Nanobody variants against a Cyanophyceae thioesterase

Target, a thioesterase from Cyanophyceae: MRETWFIYPVQVYPQDTDYAGVAWHGSYIHWLERARVAWLQGRGLNFSDLVAAGCDLPVVDVAIRYYKPIFLGEEILVKARPRPRQGVRLVWDYELTRQAERVCTATVALAPLERSTGKLYRRLPDLLAQVLDA

Starting nanobody binder, numbered sequentially along the chain: EVQLVESGGGLVQPGRSLTLSCAASGFISSLDAMGWYRQAPGKQRELVALIIADYIQYADSVKGRFTISRDNAKNSIYLQMNSLRPEDTALYYCAKLAGVFDDPERPRADYWGQGTQVTVSS

In silico complex, binder last:
Amino acid sequence: MRETWFIYPVQVYPQDTDYAGVAWHGSYIHWLERARVAWLQGRGLNFSDLVAAGCDLPVVDVAIRYYKPIFLGEEILVKARPRPRQGVRLVWDYELTRQAERVCTATVALAPLERSTGKLYRRLPDLLAQVLDA
Amino acid sequence: EVQLVESGGGLVQPGRSLTLSCAASGFISSLDAMGWYRQAPGKQRELVALIIADYIQYADSVKGRFTISRDNAKNSIYLQMNSLRPEDTALYYCAKLAGVFDDPERPRADYWGQGTQVTVSS
């Protein structure tokens, strides 16, 4: 198996940066989410479907390592992939590259919850399983 | 809305070269994922090459022989096809993708061109 990364392009805009034109760390979290959402949408799952099903998908853990700063006007590729699933917890790996150089790595974990009860699902809801186990 | 027009296909002998061009009618940026796909008779459409910024991916069957490139000033992408083989015979499509999957069996494109025929035979 060669490469399993989903590639999501990002243009760094002024609103992503501080006054010095350096991407602030909250922008990274937004970029990771956009890539994850795009991956899910490409496999037929919109977040409105989760809302309609009463399924919340909160992030429960974020780990980010910054190797090099990202600047206003730069083109960044967000490489994303889900880990093989173990139970209901969803874990995503990320690498951010600029001109093929790795500038950041991250891991994000999500735990699907039933909105009405606030409890973790005992098994993954069908609409998520159809996309993640396919 | 983007319209994609391929050109440069034709009939060539094995071992020869062709350059395919794809001109876009709407704006495309270096961050737009663009690709070349091909479909041989009786087969499913397969990814040949894709480009997004400086990230490039090729199908194993064409590595070392084909080169994808982009000219943003001309709003175009190209496929240089060297050392052509009979198995490269196919209808070649230019595509603009919504995102990039590493799995070439799951192409996702927002826009497709009409295709340009490449035929490699003696």

Every structure and outcome here is a computed prediction, not an assay result.

1. The starting design, the first template, receives I52V and G99R. Binder Ile52 in CDR2 rests on target Ile7, Pro9 and Leu77, while Gly99 in CDR3 has no consistent partner. The predicted verdict is detrimental. The variant cannot be placed reliably on the target, so contacts offer no explanation.

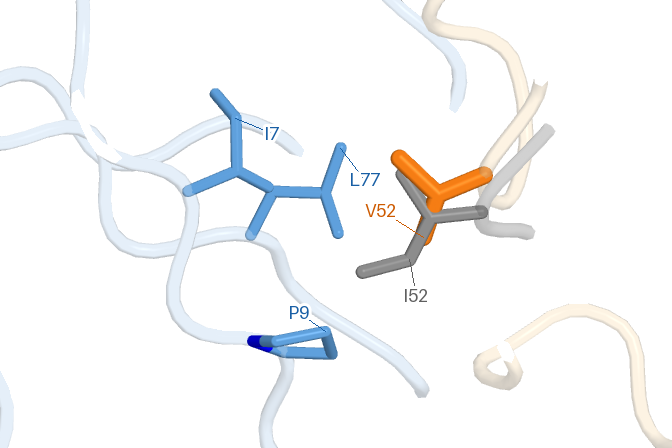
I52V beside target Ile7, Pro9 and Leu77, with the old side chain gray, the new one orange and target residues blue. Here and below, any dashes link polar atoms that lie close in one sampled model; the text counts only contacts that most of the models share.

2. A33G in CDR1 and G99R alter two binder residues without lasting target contacts. The modelled variant binds less favorably than the template. Its position is uncertain; adding one glycine and removing another may change the loops' preferred shapes.

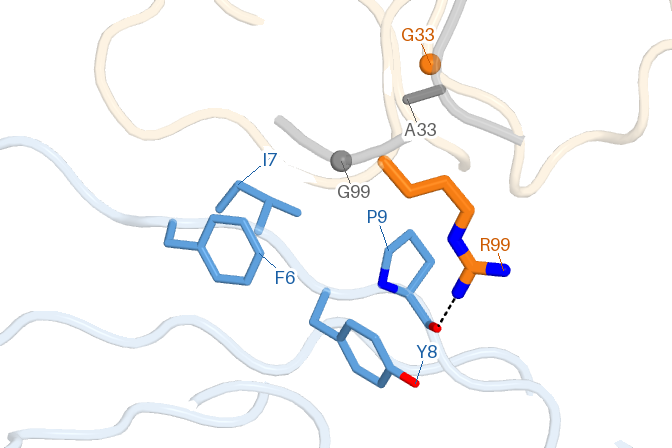
G99R and A33G with target Phe6, Ile7, Tyr8 and Pro9.

3. Y55H, G99V, V100M and F101L come together. Binder Tyr55 lies against target Ile7 and Leu77. Beside the unengaged Gly99, binder Val100 touches target Ile7 and pairs with its backbone, and binder Phe101 meets target Phe6. Predicted affinity is lower than the template's. No dependable arrangement emerges, possibly because the mutations reshape several nonpolar contacts at once.

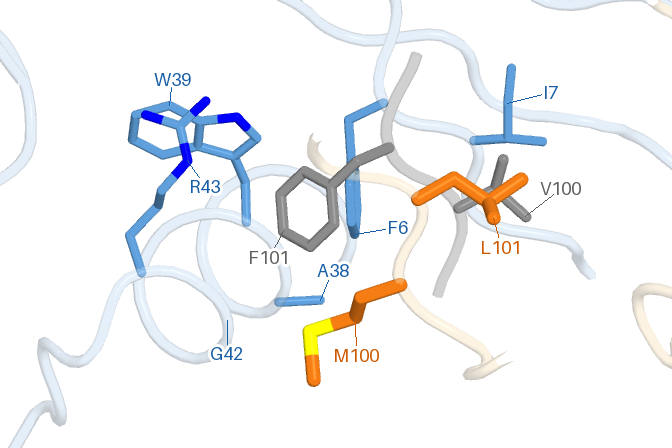
V100M and F101L near target Phe6, Ile7 and Trp39.

4. L31N and R106L replace binder Leu31, which sits against target Pro9, Gln11 and Glu75, and binder Arg106, which has no regular partner. The variant is expected to bind less avidly. The complex is unresolved, though a polar amide may suit the target's proline ring less than leucine does.

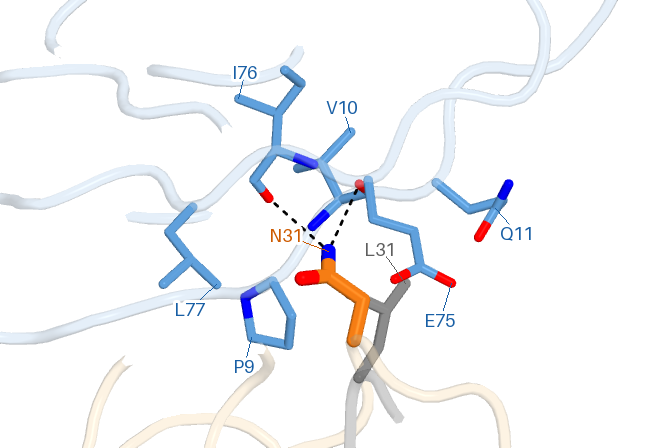
L31N near target Pro9, Gln11 and Glu75.

5. Y55G removes the CDR2 ring covering target Ile7 and Leu77, and R106I replaces the unengaged CDR3 arginine. In the prediction, the pair appears to impair binding. No trustworthy placement results; glycine presumably leaves those hydrophobic target side chains uncovered.

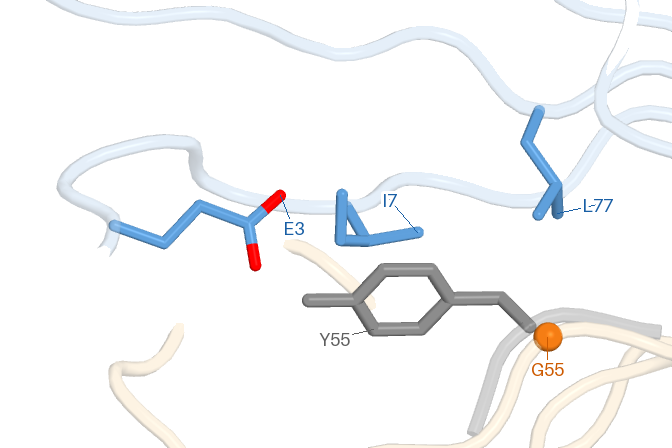
Y55G laid onto the template's pose, with target Glu3, Ile7 and Leu77.

6. L31I moves the branch point of the binder side chain touching target Pro9, Gln11 and Glu75, while G99S alters the partnerless glycine. The modelled interface is plausibly less stable. Its geometry is unclear, so neither mutation can be singled out.

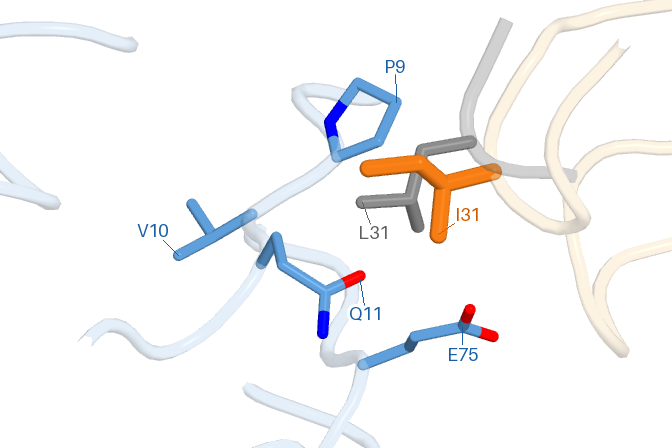
L31I with target Pro9, Val10, Gln11 and Glu75.

7. L31S shortens that same leucine, and D54H replaces a CDR2 aspartate that hydrogen-bonds to the backbone of target Gln99 and Ala100. The computed verdict is detrimental. Without a credible complex, lost packing and a lost hydrogen-bond acceptor are only possible causes.

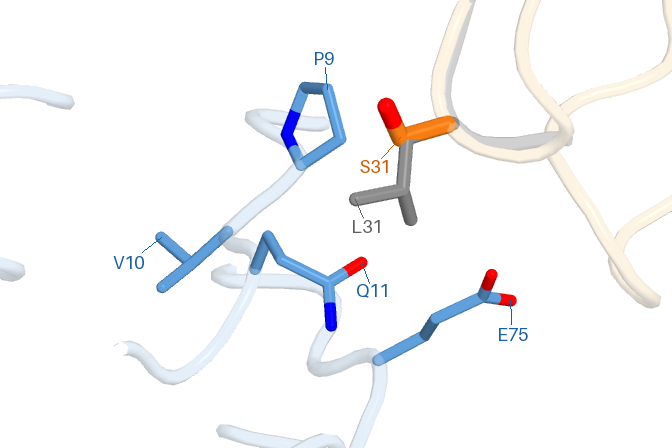
L31S laid onto the template's pose, near target Pro9, Gln11 and Glu75.

8. L31W enlarges the binder residue against target Pro9, Gln11 and Glu75, and Y55H shrinks the ring on target Ile7 and Leu77. The modelled variant binds less favorably than the template. It finds no clear seat: tryptophan may crowd its site, and histidine offers less nonpolar surface.

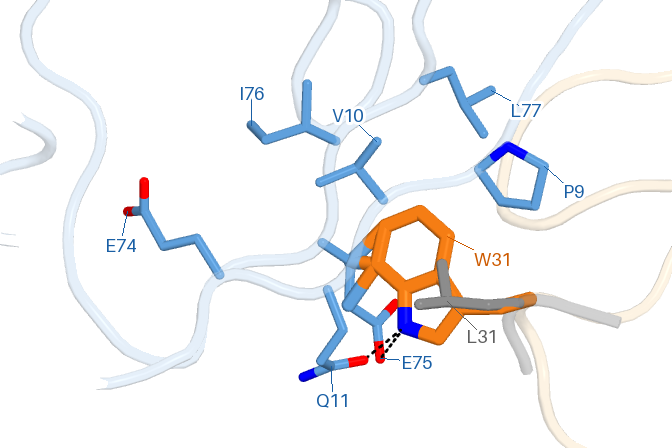
L31W near target Pro9, Gln11, Glu75 and Leu77.

9. G99R and F101Y alter the binder's unengaged Gly99 and its Phe101, which leans on target Phe6. Predicted affinity is far higher, and this variant becomes the template. Binder Arg99 lies against target Phe6 and Gly42 and hydrogen-bonds to the backbone of target Ala38, while binder Tyr101 keeps the ring contact. Binder Asp102 now pairs backbones with target Trp5, binder Asp103 touches target Thr4, and binder Arg106 forms a salt bridge with target Glu3. The broader CDR3 grip probably outweighs binder Ile52 leaving target Ile7 and Leu77. G99R also features in two losing variants, so its context seems to matter.

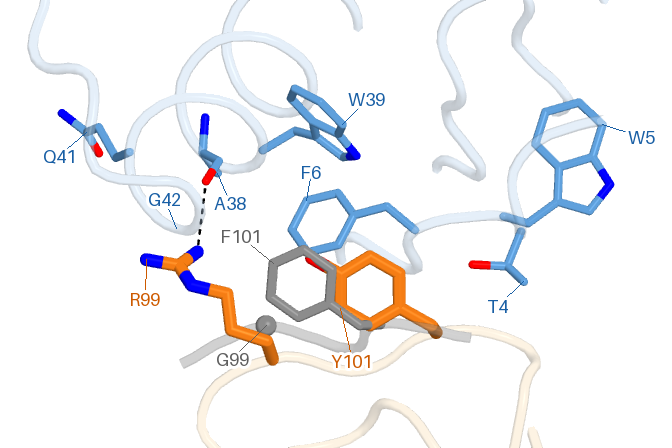
F101Y and G99R near target Phe6, Ala38, Trp39 and Gly42.

10. D103R and R106Y replace binder Asp103, on target Thr4, and binder Arg106, paired with target Glu3 but near the like-charged target Arg43. The variant is expected to bind far less avidly. Binder Tyr106 finds no steady partner, and binder Arg103 bonds to the target Ala134 backbone while pressing against target Arg43. Binder Ile52 regains target Ile7, but CDR3 loses its backbone bonds to target Trp5 and Ile7. Poorer charge matching may dislodge the loop.

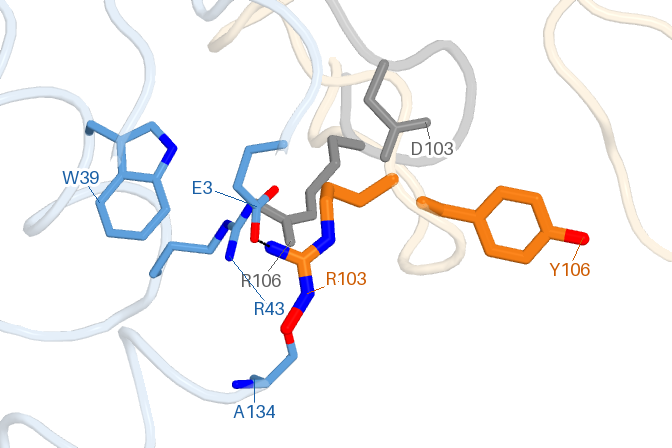
D103R and R106Y, with the old binder laid onto the new pose, near target Glu3, Arg43 and Ala134.

11. This variant carries S30K, D54S, R99T and R106L. Binder Ser30, Asp54 and Arg99 hydrogen-bond to target Glu75, Gln99 and Ala38 respectively, and binder Arg106 pairs with target Glu3. The set appears to impair predicted binding. Binder Lys30 gains a salt bridge to target Glu75 and a hydrogen bond to target Gln11, but binder Leu31 loses both partners. Binder Ser54 grazes target Glu75, Thr99 stays on target Phe6 and Gly42, and Leu106 meets target Thr4. The polar bonds lost at these three positions may outweigh the lysine's gains.

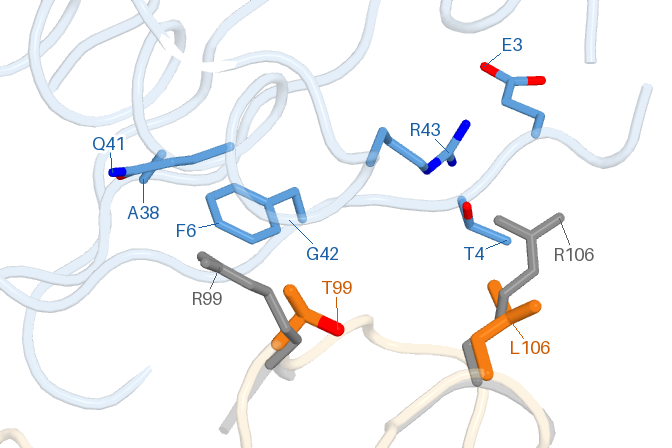
R99T and R106L near target Glu3, Thr4, Phe6 and Gly42.

12. I52D and R106I change the binder residues that touch target Pro9 and pair with target Glu3. The computed interface is plausibly far less stable. No reliable complex is available, but a carboxylate beside a nonpolar patch and a missing salt bridge could both be costly.

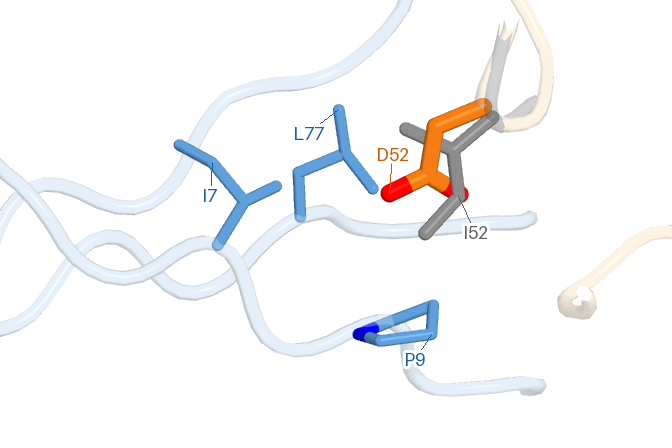
I52D laid onto the template's pose, with target Ile7, Pro9 and Leu77.

13. I52V trims the binder residue on target Pro9, and R99T shortens the one reaching target Phe6, Ala38 and Gly42. The predicted verdict is beneficial, making this the template. Binder Val52 keeps target Pro9, binder Thr99 keeps only target Phe6, and binder Tyr101 gains a hydrogen bond to target Arg43. That bond may compensate for the shorter reach, though neither mutation is tested alone.

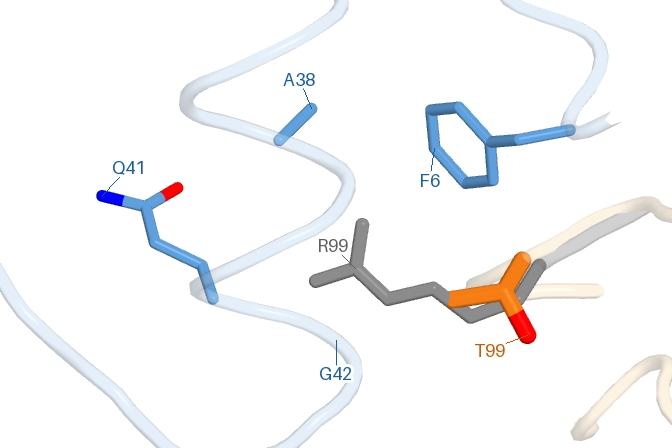
R99T with target Phe6, Ala38, Gln41 and Gly42.

14. S30T and R106W replace binder Ser30, hydrogen-bonded to target Glu75, and binder Arg106, paired with target Glu3. The variant is expected to bind far less avidly. Binder Thr30 preserves the hydrogen bond, whereas Trp106 merely rests on target Met1. The missing salt bridge is the likelier cause.

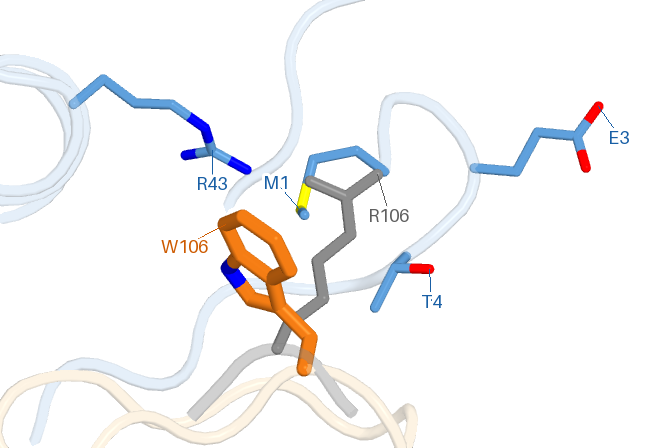
R106W with target Met1, Glu3, Thr4 and Arg43.

15. S30G, V52Y, Y101M and D102G span all three loops. Binder Ser30 bonds to target Glu75, Val52 touches target Pro9, Tyr101 contacts target Trp5, Phe6 and Arg43, and Asp102 pairs backbones with target Trp5. The set appears to impair modelled binding severely. The binder sits differently: its Gly30 is unengaged, its Tyr52 meets target Glu75 and Leu77, its Met101 moves to target Tyr8 and Pro9, and its Gly102 pairs with target Ile7. This shifted backbone register probably fits less well.

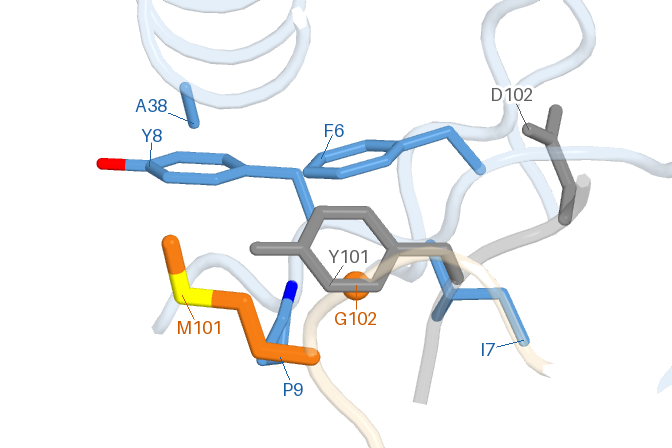
Y101M and D102G, with the old binder laid onto the new pose, near target Ile7, Tyr8 and Pro9.

16. T99R, Y101F, D102E and P107T all fall in CDR3. Binder Thr99 touches target Phe6, Tyr101 contacts target Trp5, Phe6 and Arg43, Asp102 pairs with target Trp5, and Pro107 has no steady partner. The modelled interface is plausibly more stable, and the mutations are kept. Binder Arg99 spans target Phe6 and Gly42, and binder Phe101 nestles among target Thr4, Phe6 and Trp39. Binder Glu102 retains the backbone pairing and adds a salt bridge to target Lys79, perhaps through its longer reach. Binder Thr107 stays unengaged, while binder Asp103 and Arg106 gain contacts with target Thr4.

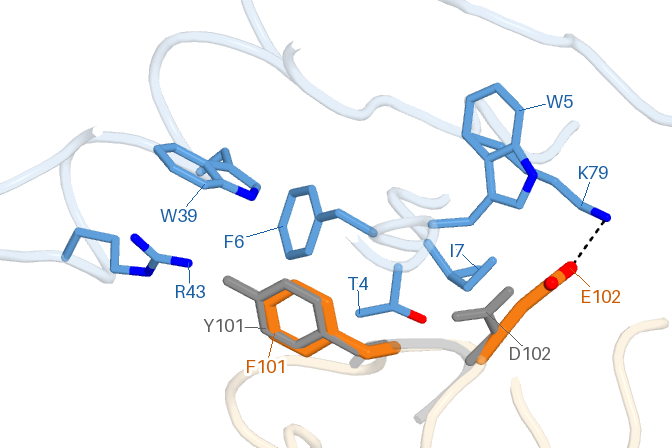
Y101F and D102E near target Trp5, Phe6, Trp39 and Lys79.

Variant 16 is the best overall, predicted to bind far better than the start: EVQLVESGGGLVQPGRSLTLSCAASGFISSLDAMGWYRQAPGKQRELVALIVADYIQYADSVKGRFTISRDNAKNSIYLQMNSLRPEDTALYYCAKLARVFEDPERTRADYWGQGTQVTVSS

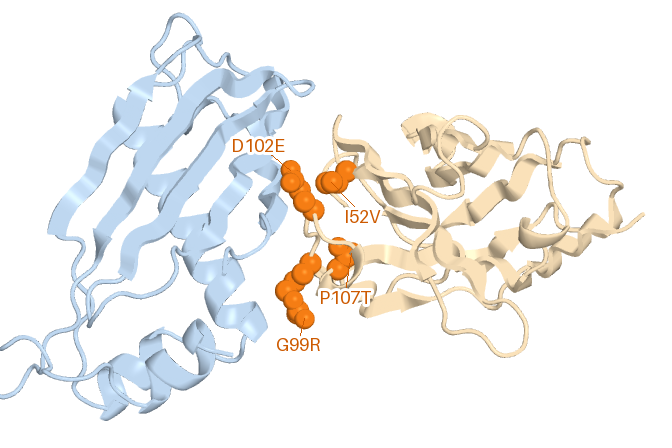
The whole final complex, target pale blue and binder pale orange, with side chains that differ from the start as orange spheres.

The net mutations are I52V, G99R, D102E and P107T. The first two by themselves lose in variant 1, so D102E and P107T together make the predicted difference in that background.

The predictions favor a CDR3 lying along the target's N-terminal segment, with binder Val100 and Glu102 pairing backbones with target Ile7 and Trp5. They favor an aromatic ring at binder position 101 and arginine or threonine at 99, both against target Phe6. Complementary charges complete the grip: binder Glu102 with target Lys79, and binder Arg106 with target Glu3.

In the other loops, the favored binder keeps Leu31 against target Val10, Gln11 and Glu75, a compact nonpolar residue at 52 on target Pro9, and Tyr55 over target Ile7 and Leu77. Its Ser30 and Asp54 supply hydrogen bonds to target Glu75 and the Gln99 backbone. Although every variant combines mutations, the predictions argue against replacing binder Leu31, Tyr55 or Arg106, putting charge or bulk at binder position 52, adding positive charge near target Arg43, or disturbing the CDR3 backbone pairing.